Designing a nanobody against a Clostridium head-tail connector protein

The target is a Clostridium head-tail connector protein, or possibly one domain of it: MELKDIKEYLRLDPEDIDEDIAVSSFLSAAKSYIFTATGINTELYESLNNEAKELYNLAIKLLVSEWYSNRCVNAVHAAKLSFSLDAILTALETEYWRIKNESRNT

The starting nanobody, numbered sequentially rather than by an antibody scheme, is: QVQLVESGGGLVQAEGSLRLSCLVSGDISSLRAAGWYRQAPGKQREFVARIFKSGRTEYADSVRGRFTISKDNSKKTLYLQMGSLQPEDTAVYYCRLLLLLDYWGQGTQVTVSS

The predicted pose of the binder on its target:
């Protein structure tokens, strides 16, 4: 998941670089958030099956979109996770523990 | 607004024990994960322990078997029970809560003398 992909999801002009630093910071923060919440880092991401990779990428998009929308209204605050994001993060944590248990048993 | 206050730090002899507490105020109904991190002088902040929303826990290799993270939802308190302390455990310890945003405490000093 690259900056270009996130800008496309946010429907930003690819030639408008004014927000690139902020969006890149949100992308980095989203990766850190998912690692903290689920255990999945960028290295483990590469070994996920396609379905789990799609869930991870969707979580990135949802997190960045939420933070970007709040920034656009000049508000960044603690808010409840959306139902979709909460379910995705729960599925990713479950997948993390499945992988850890398989590794331990082998 | 969410606020975190660590306590329980101090000076302890090697092989001693301490229990750190992190008292939480504010709405944490959307809490996703909670944990402890530490920063020794001249070093980067490092992961110590976390508890996931599932209730499962994870530890840094350097503390596995010596430290135990737990939480008490009714008291809104996160704990770190530290045993078999060594001088290398000397650091400022921070609690962290992950909701939609990251929240960090101010830190509590732990000093382990030989």
């Amino acid at each position: 998941m690259e900056l270009k992909d996130i800008k496309e999801y946010l429907r930003l002009d690819p030639e408008d670089i004014d927000e690139d630093i902020a969006v890149s910071s949100f992308l980095s923060a989203a990766k850190s958030y998912i690692f903290t919440a689920t255990g999945i880092n960028t290295e483990l991401y590469e070994s996920l099956n396609n379905e789990a990779k799609e869930l991870y990428n969707l979580a990135i998009k949802l997190l960045v979109s939420e933070w970007y929308s709040n920034r656009c209204v000049n508000a960044v605050h603690a808010a409840k996770l959306s139902f979709s994001l909460d379910a995705i993060l729960t599925a990713l944590e479950t997948e993390y523990w499945r992988i850890k248990n398989e590794s331990r048993n082998t | 607004q969410v606020q975190l206050v660590e306590s329980g730090g101090g000076l302890v002899q090697a092989e001693g024990s301490l229990r750190l507490s992190c008292l939480v105020s504010g709405d944490i109904s959307s809490l996703r994960a909670a944990g402890w991190y530490r920063q020794a002088p001249g070093k980067q902040r490092e992961f110590v322990a976390r508890i996931f929303k599932s209730g499962r826990t994870e530890y840094a290799d350097s503390v596995r078997g010596r430290f135990t993270i737990s939480k008490d939802n009714s008291k809104k308190t996160l704990y770190l029970q530290m045993g078999s302390l060594q001088p290398e455990d000397t650091a400022v310890y921070y609690c962290r809560l992950l909701l939609l945003l990251d929240y960090w405490g101010q830190g509590t000093q732990v000093t382990v003398s030989s």

Every structure here, and every gain, loss or lack of change, is a computed estimate, not a measurement.

Step 1 makes the edits S29N, S54Y and E58R in the nanobody, and comes out far behind the starting design in the prediction. Originally, the binder's S54 hydrogen bonds to target E93, its E58 lies against and hydrogen bonds to target Y96 while forming a salt bridge with target K100, and its S29 has no steady partner. The variant cannot be placed reliably, so its contacts are unknown. Arginine might repel the lysine, and tyrosine might crowd a spot that suits serine.

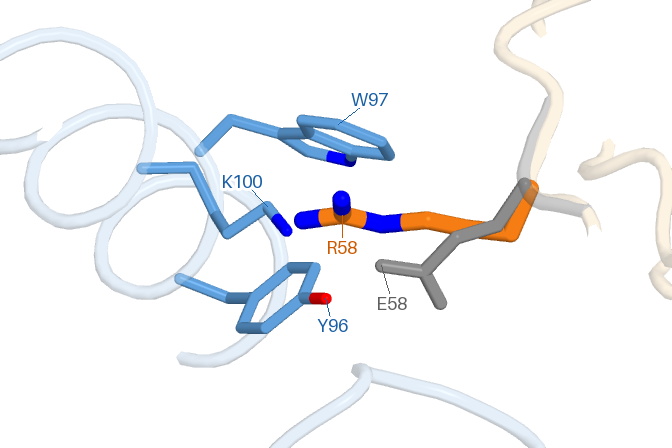
E58R is overlaid on the earlier pose, with the old side chain gray, the new one orange, and target Y96, W97 and K100 blue. The close-ups each come from a single predicted structure, whose polar contacts are dashed; some don't hold up in repeat predictions, and the text doesn't count them.

Step 2 tries S30Q, R32H and F52L, which are predicted to diminish binding greatly. The binder's R32, in CDR1, forms a salt bridge with target D86, hydrogen bonds to T90 and rests on L89. Its F52, in CDR2, covers target A37, T38, G39, E93 and W97, while its S30 only grazes the surface. No dependable pose emerges. Histidine is shorter than arginine and mostly neutral, and leucine lacks phenylalanine's flat face, so either could be costly.

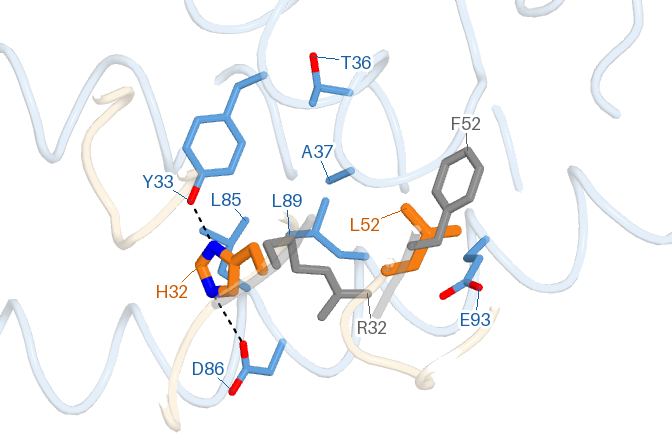
R32H and F52L are shown with target T36, A37, D86, L89 and E93.

With R32I and L100D, step 3 is far less likely to bind, by the model. The binder's L100, in CDR3, sits against target E66 and makes a backbone hydrogen bond to W67. The new arrangement is uncertain, but aspartate would bring a negative charge near that glutamate, and isoleucine cannot keep R32's salt bridge to target D86.

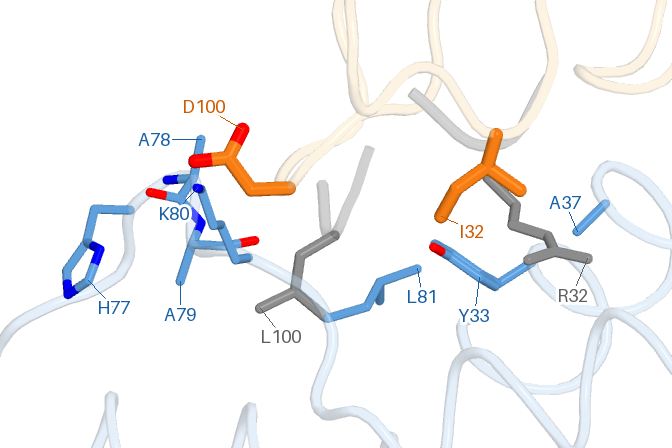
R32I and L100D are overlaid on the earlier pose, near target Y33, A37 and H77 through L81.

Step 4 combines S30N, R96N and L98D, and falls far behind in the prediction. The binder's R96 touches and hydrogen bonds to target T36, and its L98 nestles against target Y33, T36 and A37. The model finds no convincing fit for the variant. One plausible cause is the cost of stripping water from a charged aspartate to put it where leucine sat.

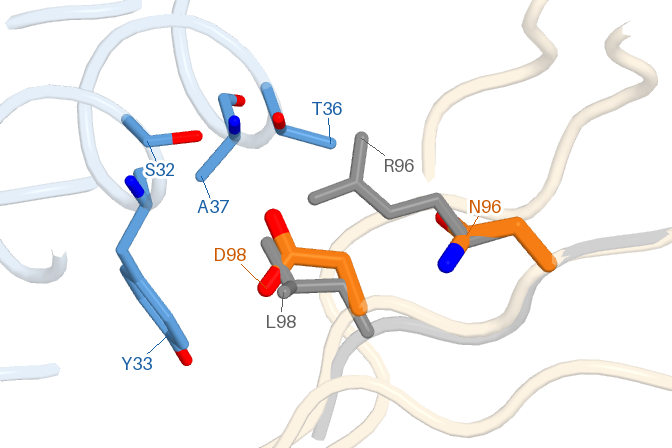
L98D and R96N are overlaid on the earlier pose, beside target S32, Y33, T36 and A37.

Step 5 pairs R50K with Y103H and is predicted to boost binding. Where the binder's R50 leans on target F35, K50 hydrogen bonds to the backbone of target F35 and T36. Lysine's compact charged tip may suit the carbonyl oxygens near the end of this helix. Binder position 103 has no steady contact before or after, so K50 is the likelier contributor, though neither edit is tested alone. Both carry forward into the running best.

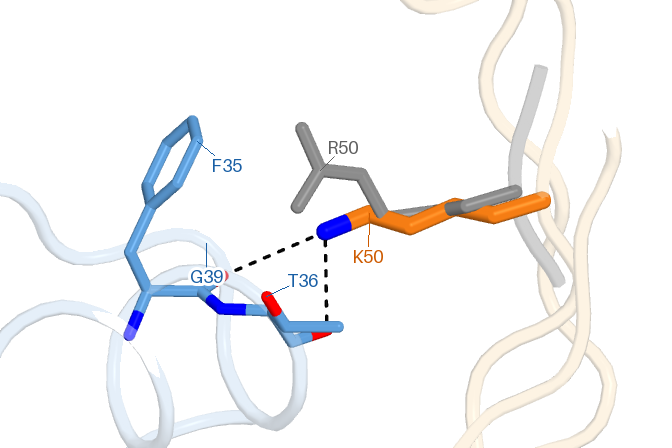
R50K is shown with target F35, T36 and G39.

Step 6, R32N with the reversal K50R, comes out far behind the running best in the prediction. The binder's N32 still touches target L89 and finds a hydrogen bond to Y33, but the salt bridge to D86 is gone. Its R50 bonds to the backbone of target F35 but not T36. Either loss could matter.

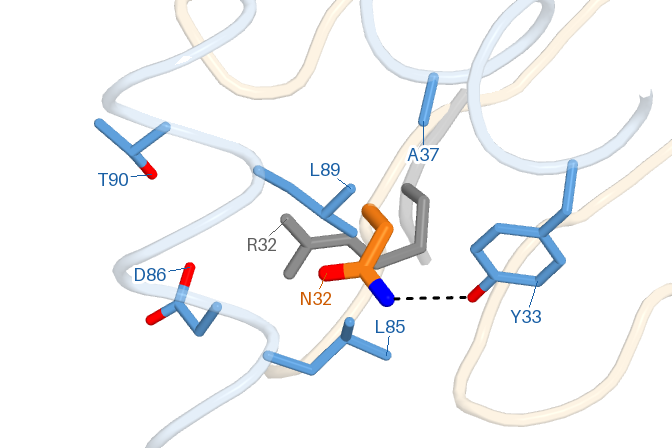
R32N appears among target Y33, D86, L89 and T90.

The edits of step 7, R32Y, R56Y and T57S, make the nanobody much less likely to bind, by the model. Binder Y32 rests on target L81 in place of D86 and L89. Binder Y56 stays against target W97, while S57 loses threonine's faint touch there. Elsewhere, binder K53 gains a hydrogen bond to target T90 and binder L99 settles against target Y33 and A37, but binder A33 and R96 let go of target T36. The gains apparently do not cover the losses.

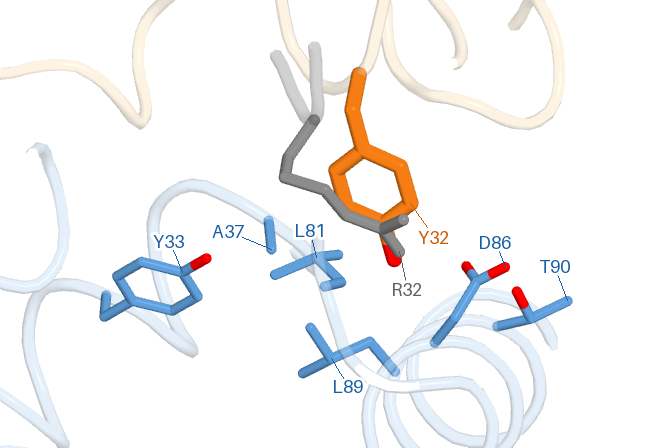
R32Y is shown with target L81, D86, L89 and T90.

Step 8 introduces S30D and S54D, and is predicted to diminish binding sharply. In the running best, S30 brushes target L81, and S54 makes both backbone and side-chain hydrogen bonds with target E93. The variant has no trustworthy pose. Aspartate at 54 would replace a hydrogen bond donor with a negative charge facing a glutamate, a likely source of repulsion.

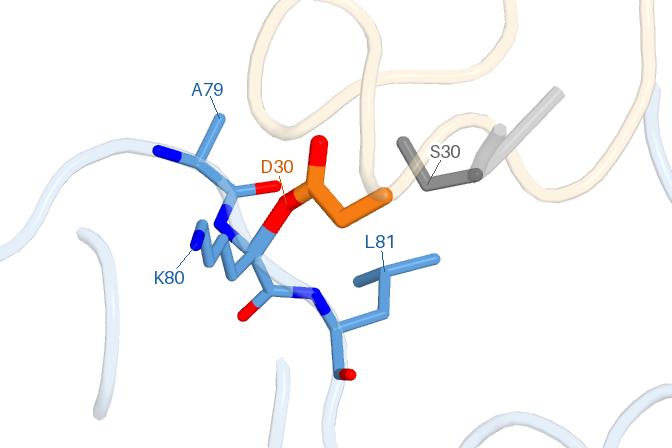
S30D is shown beside target A79, K80 and L81.

In step 9, R32Y and L100K land far behind in the prediction. The pose shifts, and binder Y32 now contacts target A37, L81, D86 and L89, with a hydrogen bond to D86 replacing the salt bridge. The binder's new K100 leaves target E66 and only skims A79. Binder L99 gains contact with target Y33, T36 and A37, but binder K50 loses its bond to target F35, and binder R96 loses target T36. Even a well-surrounded tyrosine does not rescue this pair, and a lysine placed near a glutamate need not pair with it.

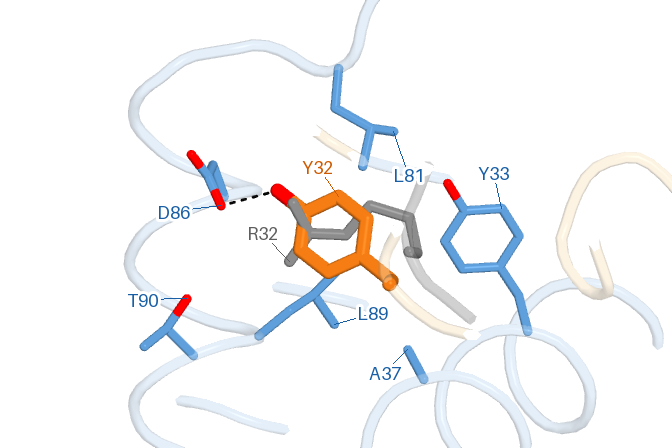
R32Y appears with target A37, L81, D86 and L89.

Step 10 brings E58W, L100M and L101F, and comes out ahead in the prediction. Binder W58 gives up the salt bridge to target K100, but keeps a hydrogen bond to Y96 and extends its packing from Y96 and W97 to F35 and G39. Binder M100 reaches target L63, E66, W67, A79, L81 and L85, where leucine rested only on E66. Binder F101 turns a glancing touch on target W67 into steady packing.

Larger rings and a flexible methionine seem to fill these mostly nonpolar surfaces well enough to offset some losses: binder A33's contact and R96's hydrogen bond with target T36, and binder K50's bond to target F35. The credit cannot be divided, and all three edits join the running best.

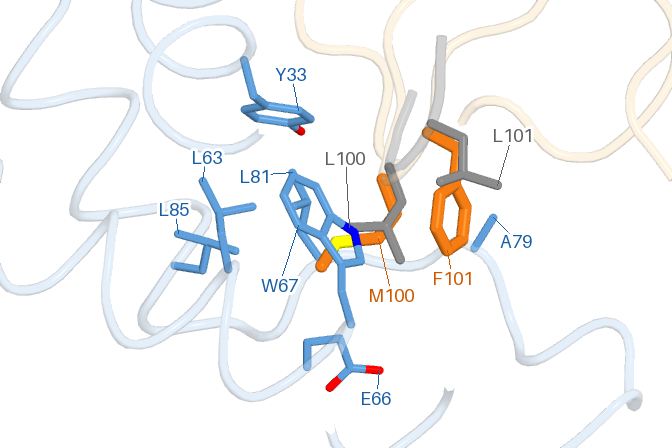
L100M and L101F are shown with target L63, E66, W67, A79, L81 and L85.

Step 11 applies R32T, M100L and F101G, and is far less likely to bind, by the model. In the running best, R32 engages target L81, D86, L89 and T90, whereas T32 offers only a hydrogen bond to target Y33. Binder L100 touches just target A78, and G101 has no side chain to lay on target W67. Both CDR1 and CDR3 lose contacts, so the damage may be shared.

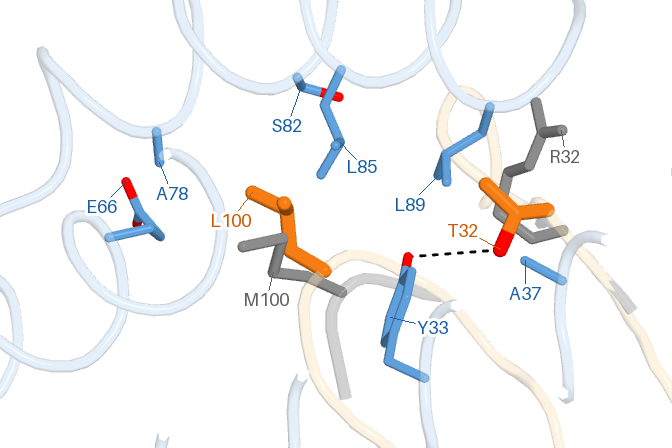
M100L and R32T are shown with target Y33, E66, A78, L85 and L89.

R32T and F101L, in step 12, are predicted to diminish binding greatly. The model cannot settle on a pose, even with M100 retained. Threonine presumably forfeits the charge pairing with target D86, and leucine offers target W67 no aromatic ring.

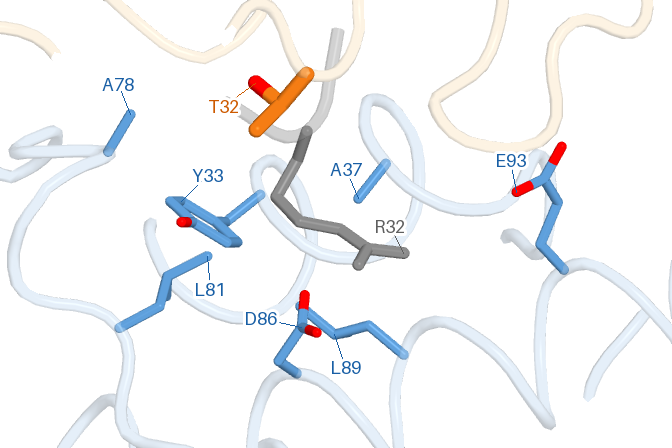
R32T appears among target Y33, L81, D86 and L89.

Step 13 makes W58F and M100L, and comes out behind in the prediction. Binder F58 only grazes target Y96 and K100, lacking tryptophan's breadth and its hydrogen bond donor. Binder L100 keeps target E66, W67, A79 and L81 and adds a backbone hydrogen bond to W67, but misses L63 and L85. Binder K50 regains its bond to target F35. The result suggests that size and reach matter here, beyond simply being hydrophobic.

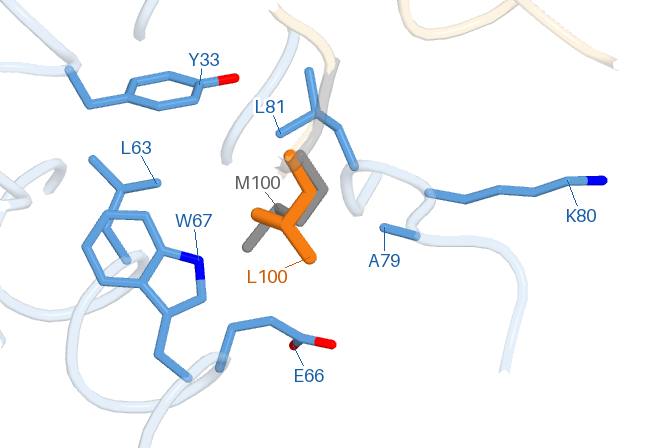
M100L is shown with target L63, E66, W67, A79 and L81.

With F52G and R96L, step 14 is much less likely to bind, by the model. Binder R96 by now hardly meets target T36, whereas F52 spans target A37 through G39, E93 and W97. There is no reliable pose to inspect, but removing that ring is the stronger suspect, since glycine would leave a gap and loosen the loop.

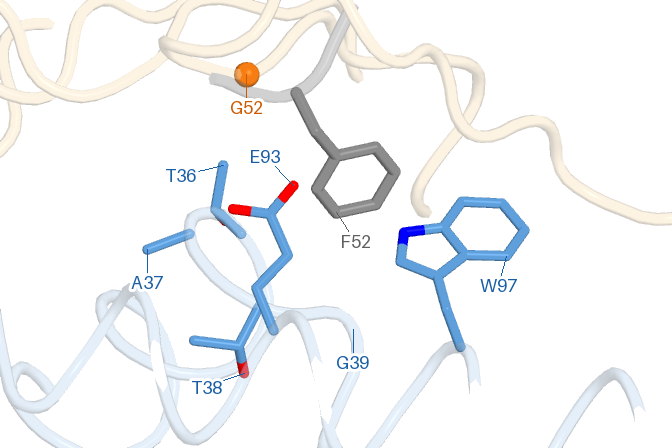
F52G is shown with target A37, T38, G39, E93 and W97.

Step 15 tests R56S and L98I, which finish far behind in the prediction. The variant's placement is unresolved. Serine is probably too short to lie along target W97 as arginine does, and isoleucine, branching closer to the backbone, may fit target Y33, T36 and A37 less well than leucine.

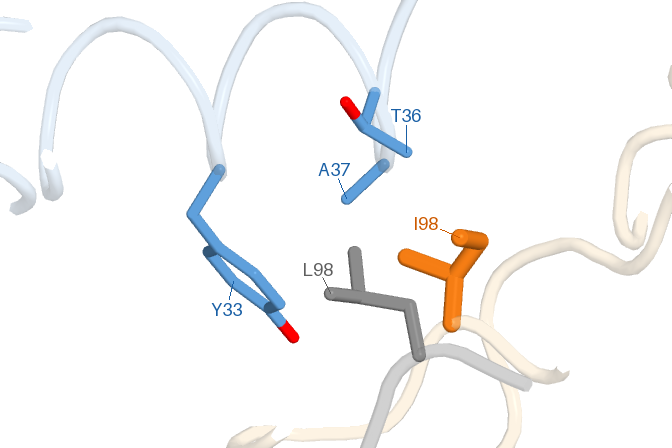
L98I is shown beside target Y33, T36 and A37.

Step 16, D27E with R56L, is predicted to diminish binding by a wide margin. Binder D27 forms a salt bridge with target K80, while E27 holds no steady contact despite having the same charge. Binder L56 still lies against target W97. The lost bridge may contribute, but the contacts do not clearly explain so large a drop.

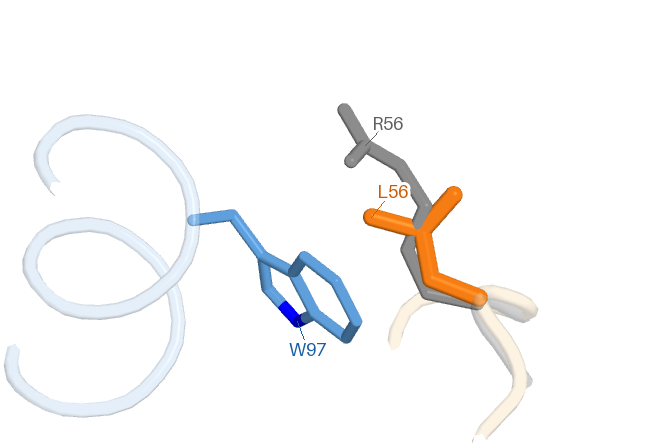
R56L is shown with target W97.

In step 17, F52K, S54D and F101Y leave the nanobody far less likely to bind, by the model. No credible pose is found. Lysine would put a charge where binder F52 lies across target A37 and W97, and aspartate at 54 would face target E93. The effect of the added hydroxyl at binder position 101, near target W67, cannot be separated from these.

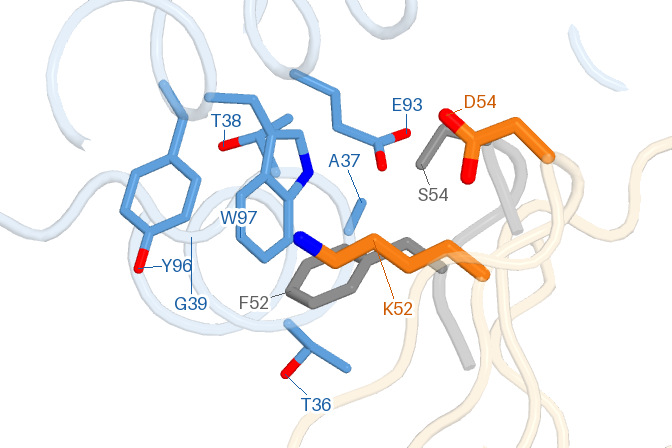
F52K and S54D are overlaid on the earlier pose, with target A37, T38, G39, E93 and W97.

The best design overall comes from step 10. It carries R50K, E58W, L100M, L101F and Y103H, and comes out far ahead of the start in the prediction, with a confidently modelled interface.

Its sequence is: QVQLVESGGGLVQAEGSLRLSCLVSGDISSLRAAGWYRQAPGKQREFVAKIFKSGRTWYADSVRGRFTISKDNSKKTLYLQMGSLQPEDTAVYYCRLLLMFDHWGQGTQVTVSS

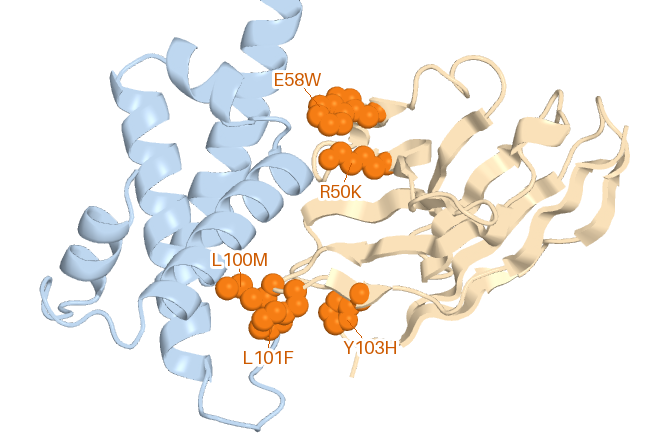
The whole complex is shown with the target pale blue, the binder pale orange and the side chains that differ from the start as orange spheres.

Against this target, the predictions favor broad nonpolar packing supported by well-placed polar contacts, though edits always come in groups, so each position's preference is an inference. In CDR1 they favor R32, which pairs with target D86 while lying against L81 and L89, and D27 opposite target K80. In CDR2 they favor K50 at the target's T36 backbone, the F52 ring across target A37 through G39, a small S54 donating to target E93, R56 along target W97, and W58 over target F35, Y96 and W97. Binder K53 also pairs with target D86 but is never varied. In CDR3 they favor L98 on target Y33, T36 and A37, a flexible M100 reaching target L63 and L85, and F101 against target W67.

The predictions disfavor designs that replace the binder's R32, F52 or R56, put aspartate at 54 or 98, or put either charge at 100. Even conservative swaps such as D27E, W58F, L98I and M100L appear in designs that fall behind, so a side chain's length and shape deserve as much care as its chemical class.